User: The target is UPF0235 protein UR78_C0002G0031: MRIYIKVIPRSSKNEIVKISEGEYKVKLTAPPADGEANKMLIEILAKHFDVSKSLVSIIGGKSTRKKLVEILK

The starting nanobody, numbered sequentially along its chain, is: QVQLVESGGGLVQAGGSLRLSCAASGATISNWIITWFRQAPGKEREFVAAVDLLEGTTTYLPSVKGRFTISRDNAKNTVYLQMSSLKPEDTAVYYCGGVDLLDESDSESFIYWGQGTQVTVSS

Structure prediction before any mutation:
């Protein structure tokens, strides 16, 4: 499946909020640094959707807060 | 106000071609992700193709790769989906969706959707 993600940085806790079908906000505690925010996003999405991290990839918006993410099975 | 409008759908014979358009008004889409989805009756919405217009990358559903191509016309503020070698299983309503990658507004929803264009492929 493919979903749109809006990252909200500098939050008090990590949290995933569904806005509508295919649209999520993801709150992250970690600041962006050399791709660490993207790595944390992938880990949180993999856990939330109960899939391997290798099945989650950012296919658009890698350097921006709004992203298109691919989640295979 | 920002709108996305699909066009170019219709009835076509198997093996034929169509070009769909996703035309934007109210904003310039040069820094957007534009995504094509489709939905057939009784089925879930299916990802077809996307283009990240800021970074220039494209992604396709494996079953359409090699048959469908995304392109853009910046002067017309439009993204196209060129569909070739069409099959009856490509029959669906095709939607474009868009996200402005550089807009940092505090909107509750951040995706713009078109209303869809029907594609029917007959044998």
């Amino acid at each position: 499946m493919r979903i749109y993600i809006k990252v909200i940085p500098r939050s008090s806790k990590n949290e995933i909020v569904k806005i509508s079908e295919g649209e999520y906000k993801v709150k992250l505690t970690a600041p962006p640094a050399d791709g660490e925010a993207n790595k944390m996003l992938i880990e949180i999405l993999a856990k939330h959707f109960d899939v391997s991290k290798s099945l989650v990839s950012i296919i658009g918006g890698k350097s921006t807060r709004k992203k298109l993410v691919e989640i295979l099975k | 106000q920002v709108q996305l409008v699909e066009s170019g759908g219709g009835l076509v014979q198997a093996g034929g071609s169509l070009r769909l358009s996703c035309a934007a008004s109210g904003a310039t889409i040069s820094n957007w992700i534009i995504t094509w989805f489709r939905q057939a009756p009784g089925k879930e919405r299916e990802f077809v193709a996307a283009v990240d217009l800021l970074e220039g990358t494209t992604t396709y559903l494996p079953s359409v790769k090699g048959r469908f191509t995304i392109s853009r016309d910046n002067a017309k503020n439009t993204v196209y989906l060129q569909m070739s070698s069409l099959k009856p299983e490509d029959t669906a309503v095709y939607y474009c969706g868009g996200v402005d990658l550089l807009d940092e507004s505090d909107s509750e929803s951040f995706i713009y959707w078109g209303q869809g264009t029907q594609v029917t492929v007959s044998s």

Model: Every structure and binding outcome here is a prediction from a modelled interface, not a measurement.

User: Is binding better after changing the binder's Thr59 to Arg?

Model: Better, yes, as predicted. In CDR2, Thr59 rests against target Ile59. Arginine keeps that contact and adds a salt bridge to target Glu70. The gain probably comes from a side chain long enough to lie along the isoleucine while bringing a positive charge to the acid. This variant becomes the template for further substitutions.

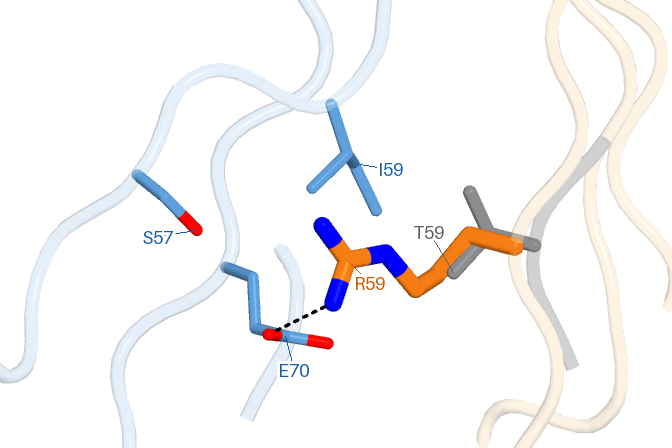
Thr59 to Arg, with the old side chain in gray, the new one in orange, and target Ser57, Ile59 and Glu70 in blue. Only one of the repeated predictions is pictured each time, with dashes for its possible hydrogen bonds; the discussion ignores those that don't recur across predictions.

User: How do Ser109 to Met and Ile111 to Leu together affect the thermodynamic favourability of binding?

Model: It is predicted to go down. In CDR3, Ser109 only grazes target Glu23, whereas methionine reaches target Tyr4, Ile5, Lys6 and Lys66. Leu111 keeps isoleucine's contact with target Tyr4 but drops Glu23. The binder's Phe110 also loses target Ile5 and Lys6, and its framework Phe37 loses Tyr4. Met109 and Phe110 may compete for one patch, though neither substitution can be blamed alone. The template stays.

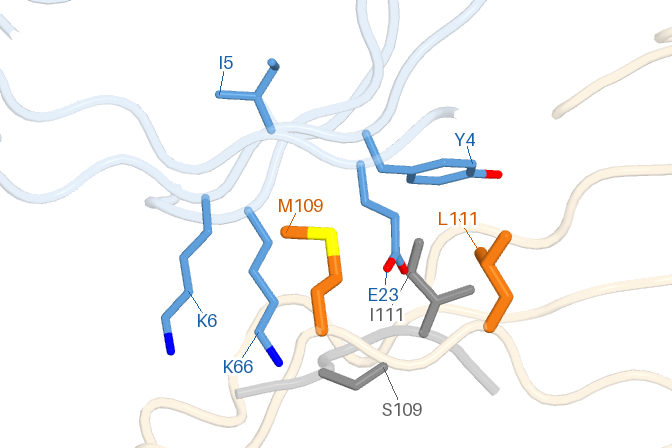
Ser109 to Met and Ile111 to Leu, beside target Tyr4, Ile5, Lys6, Glu23 and Lys66.

User: Does the Phe110 to Gln variant represent an improvement in binding?

Model: No, a large predicted regression. Phe110 lies against target Tyr4, Ile5, Lys6, Ile19, Glu23 and Lys66, and its backbone hydrogen-bonds to Glu23. With glutamine, the binder has no reliable modelled placement. A polar amide is probably a poor cover for this patch, where even the lysines offer hydrocarbon stems to pack against. The template keeps Phe110.

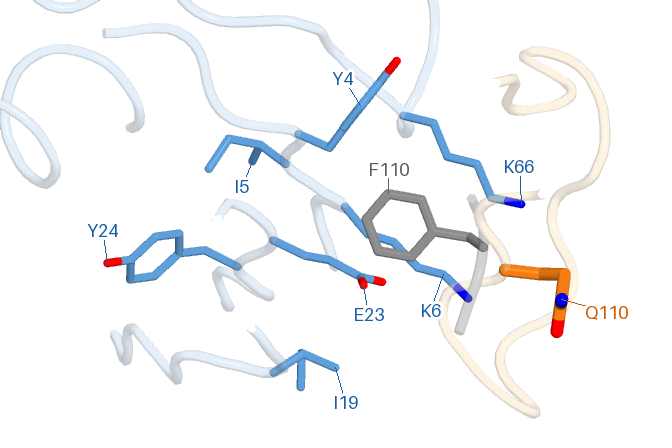
Phe110 to Gln, among target residues including Tyr4, Lys6, Ile19 and Glu23.

User: Gain, loss or no change from Glu104 to Tyr with Phe110 to Asn?

Model: A large predicted loss. In CDR3, Glu104 only brushes target Arg65, while Phe110 is extensively engaged. The variant's complex is too uncertain to show new contacts. Losing the ring to another amide could suffice, judging by glutamine, but the tyrosine's effect is unknown. Neither is kept.

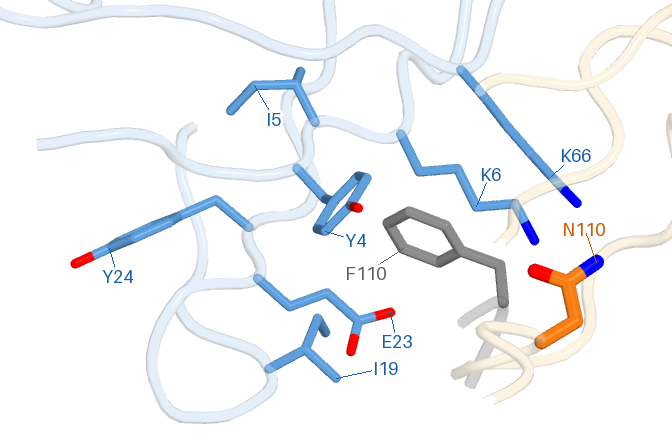
Phe110 to Asn, with target residues including Tyr4, Ile5, Glu23 and Lys66.

User: Is binding better after Ser109 to Met with Phe110 to Val?

Model: Better, yes, in the prediction. Met109 replaces serine's marginal contact with packing against target Tyr4, Lys6, Glu23 and Lys66. Val110 holds none of phenylalanine's contacts steadily, and binder Phe37 again leaves target Tyr4. Methionine seems to take over the patch, perhaps more easily beside a smaller neighbour. Both substitutions enter the template.

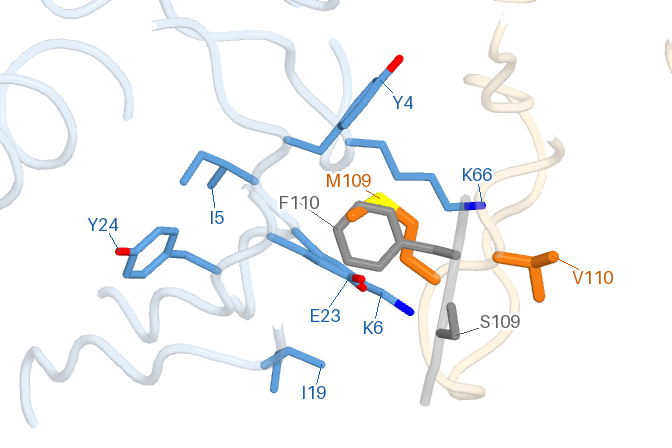
Ser109 to Met and Phe110 to Val, near target residues including Tyr4, Lys6, Glu23 and Lys66.

User: How is the favourability of binding affected by Glu108 to Asn?

Model: It is essentially unaffected in the model. Glu108, in CDR3, forms a salt bridge with target Lys25, while asparagine finds no lasting partner. The bridge apparently adds little, as is common when water competes for both charges. The template retains Glu108.

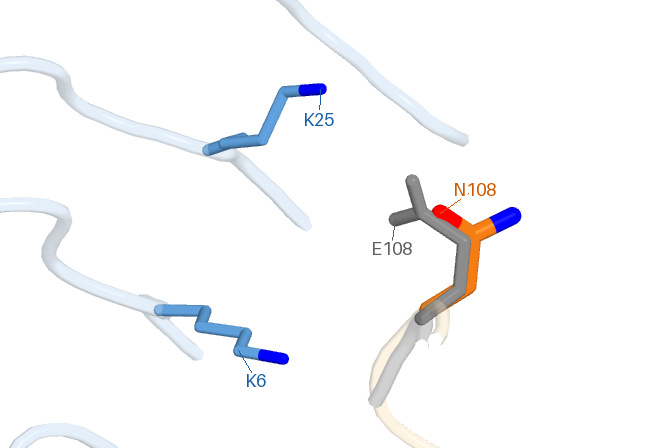
Glu108 to Asn, with target Lys6 and Lys25.

User: Does Val99 to Glu improve binding?

Model: No, it is a severe predicted regression. Val99, in CDR3, sits against target Tyr4 and Lys66, and glutamate leaves no dependable bound arrangement. A nearby lysine might seem inviting for an acid, but this position probably needs compact nonpolar packing, and burying a charge is costly. Val99 stays.

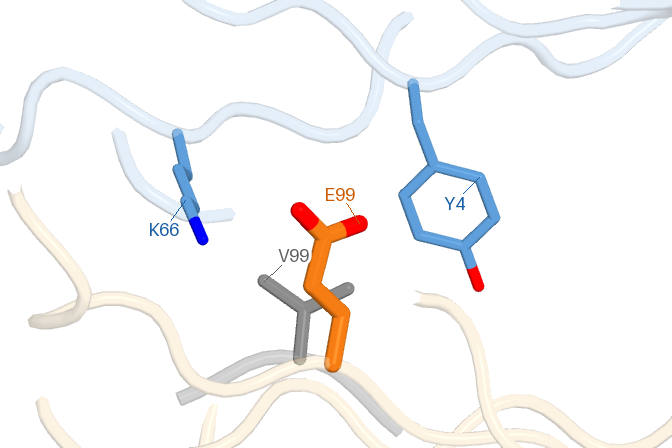
Val99 to Glu, beside target Tyr4 and Lys66.

User: Gain, loss or no change from Glu108 to Trp with Met109 to Gln?

Model: A large computed loss. Trp108 trades the salt bridge for packing against target Lys6, Ile19 and Lys25. Gln109 sustains none of methionine's contacts, and binder Ser107 loses its backbone hydrogen bond to target Lys6. Since the bridge seemed dispensable, losing methionine is the likelier cause, although tryptophan's bulk may contribute. The template is unchanged.

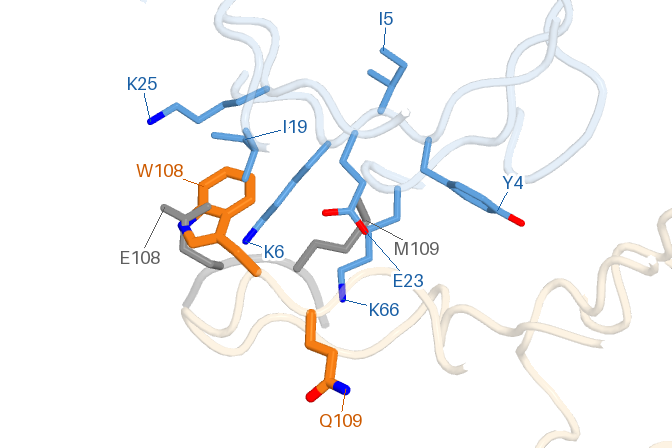
Glu108 to Trp and Met109 to Gln, with target residues including Tyr4, Lys6, Ile19 and Lys25.

User: Is binding better after Ala50 to Phe and Asp103 to Val?

Model: No, it is predicted to be far worse. Ala50, in CDR2, lightly touches target Leu68. Asp103, in CDR3, holds target Lys66 through a salt bridge and a backbone hydrogen bond. The variant cannot be placed with confidence. The ring may crowd the interface, and valine cannot form the bridge, but these effects are not separated. Both are set aside.

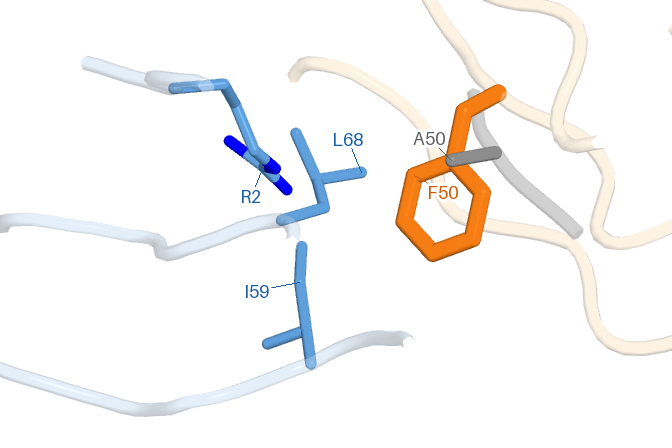
Ala50 to Phe, near target Arg2, Ile59 and Leu68.

User: What does Leu101 to Phe do to the favourability of binding?

Model: It goes down sharply in the prediction. Leu101, in CDR3, nestles against target Gly61, Thr64 and Lys66, where a loop meets a strand. Phenylalanine yields no trustworthy complex. Both side chains are hydrophobic, so shape is the likely problem: a larger, rigid ring may not fit. The template keeps leucine.

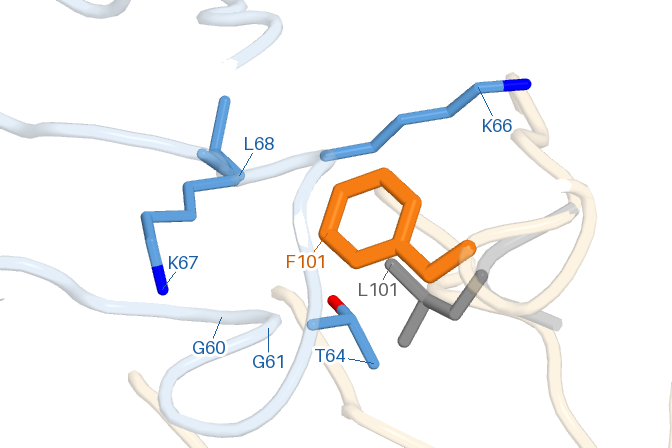
Leu101 to Phe, with target residues including Gly61, Thr64 and Lys66.

User: Is the variant with Asp103 to Glu and Glu104 to Pro an improvement?

Model: No, a major predicted regression. Glu103 keeps the charge but only skims target Lys66, losing both the salt bridge and the backbone hydrogen bond. Position 104 has no stable contact before or after, while binder Ser105 gains a hydrogen bond to target Arg65. The longer acid or proline's constrained backbone could be misaligning the loop. Neither is carried forward.

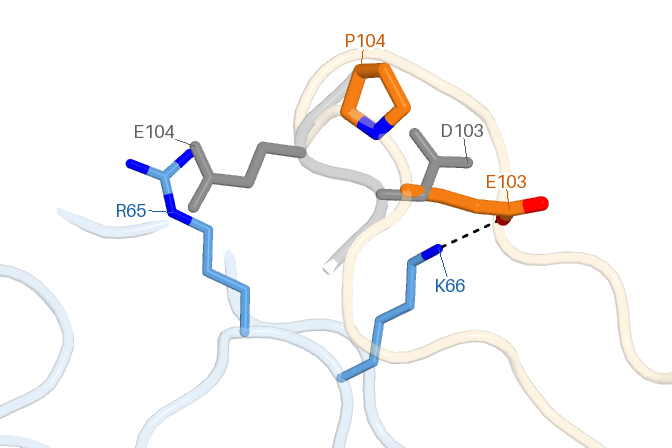
Asp103 to Glu and Glu104 to Pro, beside target Arg65 and Lys66.

User: Gain, loss or no change from Asp106 to Glu?

Model: No appreciable change is predicted. Either acid at this CDR3 position makes only glancing contact with target Lys6, so the extra length seems to reach nothing useful. The template stands.

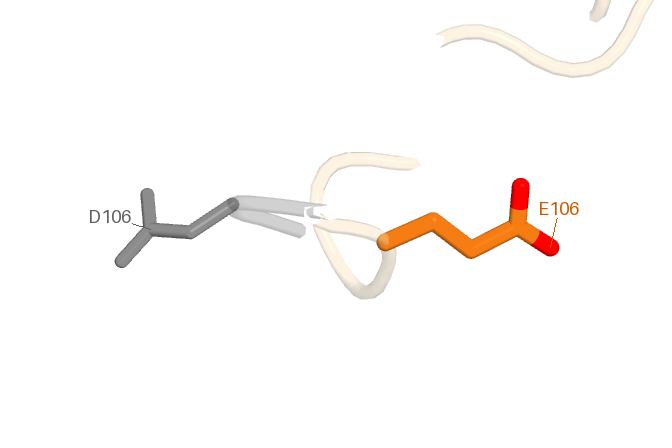
Asp106 to Glu, with the old binder laid onto the new pose and no target residue close enough to draw.

User: Is binding better after Gly97 to Ser?

Model: Better, yes, as modelled. Gly97, at the start of CDR3, hardly reaches target Tyr4, whereas serine hydrogen-bonds to it. In CDR1, binder Ile33 also gains contact with target Lys67. A small hydroxyl side chain plausibly gives the tyrosine a polar partner without crowding it. Ser97 joins the template.

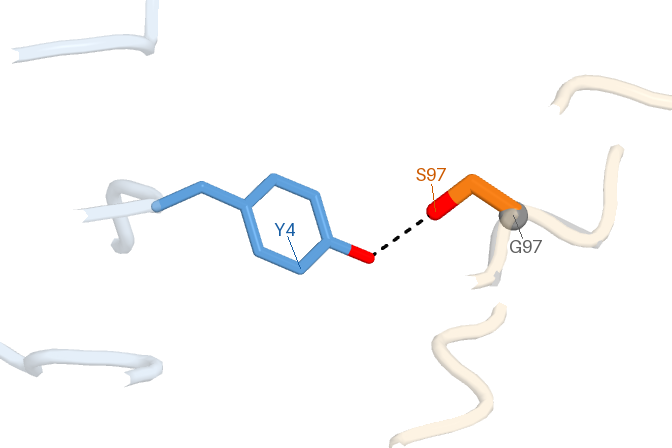
Gly97 to Ser, beside target Tyr4.

User: How does Asp106 to Asn affect the favourability of binding?

Model: It is predicted to stay about level. Asparagine, like aspartate, sits at the edge of contact with target Lys6. Charge appears to matter as little here as length does. The template keeps Asp106.

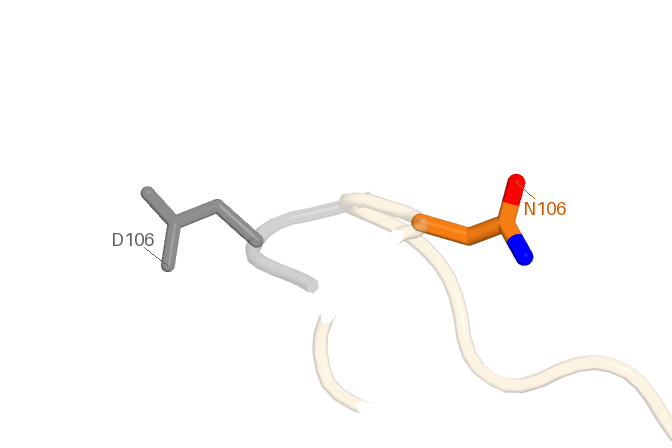
Asp106 to Asn, with the old binder overlaid on the new pose and no target residue near enough to show.

User: Does Asp52 to Asn with Ser107 to Ala represent an improvement?

Model: No, a large computed regression. Asp52, in CDR2, lies against target Gly60 and hydrogen-bonds to the backbone of Gly61. Ser107, in CDR3, bonds through its own backbone to target Lys6. No convincing placement emerges for the variant. Alanine could in principle keep a backbone bond, which casts suspicion on the weaker hydrogen-bond acceptor at 52, but neither substitution is isolated. Both are dropped.

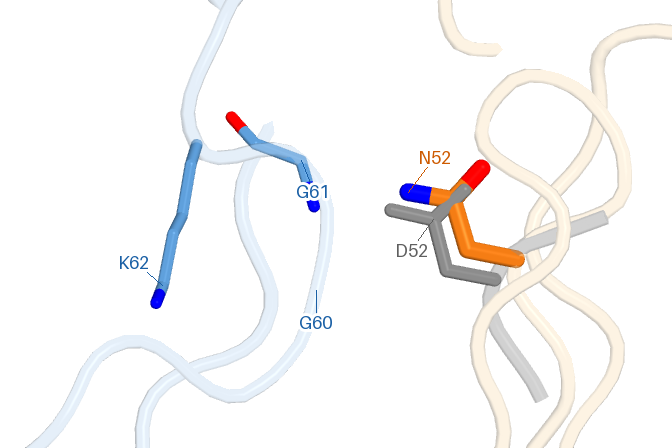
Asp52 to Asn, with target Gly60, Gly61 and Lys62.

User: Gain, loss or no change from Met109 to Ser?

Model: A large predicted loss. In the template, Met109 spans target Tyr4, Ile5, Lys6, Glu23 and Lys66, while serine offers only a hydrogen bond to Glu23. Elsewhere, binder Ile33 leaves target Lys67, binder Asp100 loses its backbone bond to target Lys66, and binder Glu108 loses its bridge to target Lys25. This single substitution isolates methionine's importance: with valine at 110, apparently nothing else covers the patch. Met109 stays.

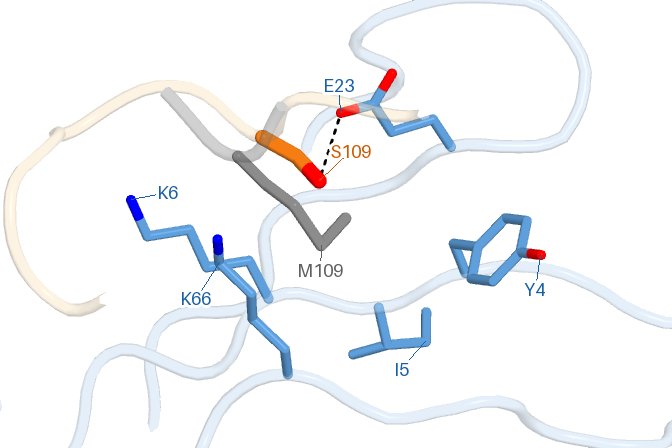
Met109 to Ser, among target Tyr4, Ile5, Lys6, Glu23 and Lys66.

User: Is binding better after Leu101 to Ala and Ile111 to Lys?

Model: No, it is far worse in the prediction. Ala101 keeps target Thr64 but loses Gly61 and Lys66. Lys111 still lies against target Tyr4 and turns isoleucine's packing on Glu23 into a salt bridge. Binder Asp103 gains packing against target Lys66, but binder Val99 and Asp100 lose their hold on that lysine, and Ser97 loses its bond to target Tyr4. A gap at 101, a charge at 111, or both may unsettle CDR3. The template is unchanged.

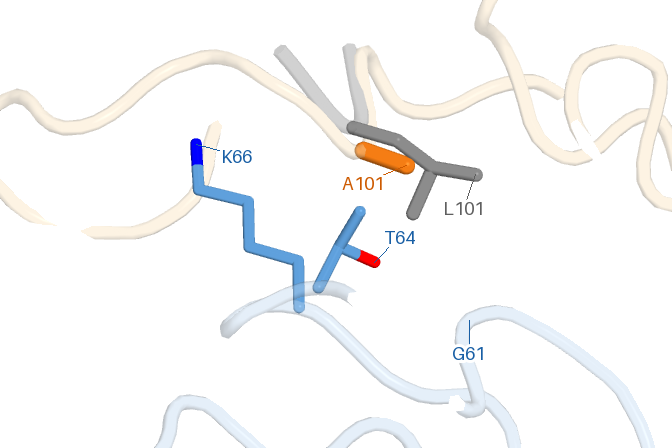
Leu101 to Ala, beside target Gly61, Thr64 and Lys66.

User: Which design is best overall?

Model: The template carrying Thr59 to Arg, Gly97 to Ser, Ser109 to Met and Phe110 to Val. Its interface is confidently modelled, and it is predicted to bind far better than the starting nanobody.

Its sequence is: QVQLVESGGGLVQAGGSLRLSCAASGATISNWIITWFRQAPGKEREFVAAVDLLEGTTRYLPSVKGRFTISRDNAKNTVYLQMSSLKPEDTAVYYCSGVDLLDESDSEMVIYWGQGTQVTVSS

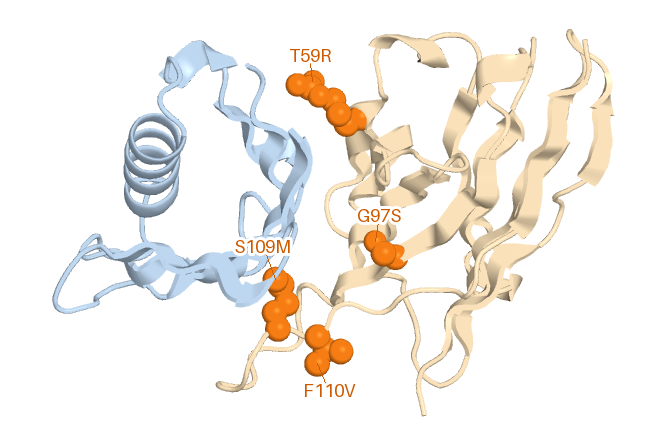
The whole final complex, with the target pale blue, the binder pale orange and side chains that differ from the start as orange spheres.

User: What does this target want from a binder?

Model: The predictions favour nonpolar cover on the target strands around Tyr4, Lys6 and Lys66. The binder supplies it through Met109 beside a small Val110, supported by Val99 and Ile111, while Leu101 fits by target Gly61 and Thr64 and binder Ile33 meets target Gly60, Lys67 and Leu68.

They also favour well-placed polar partners: Ser97 for target Tyr4 and Arg59 for target Glu70. Binder Asp52 and Asp103 look worth keeping for target Gly61 and Lys66, though that evidence comes from paired substitutions. Binder positions 106 and 108 tolerate the modest changes tried.

The predictions disfavour an acid at 99, an aromatic ring at 101, and a polar replacement for whichever residue, 109 or 110, covers the main patch. New contacts count for little when the surrounding packing is lost.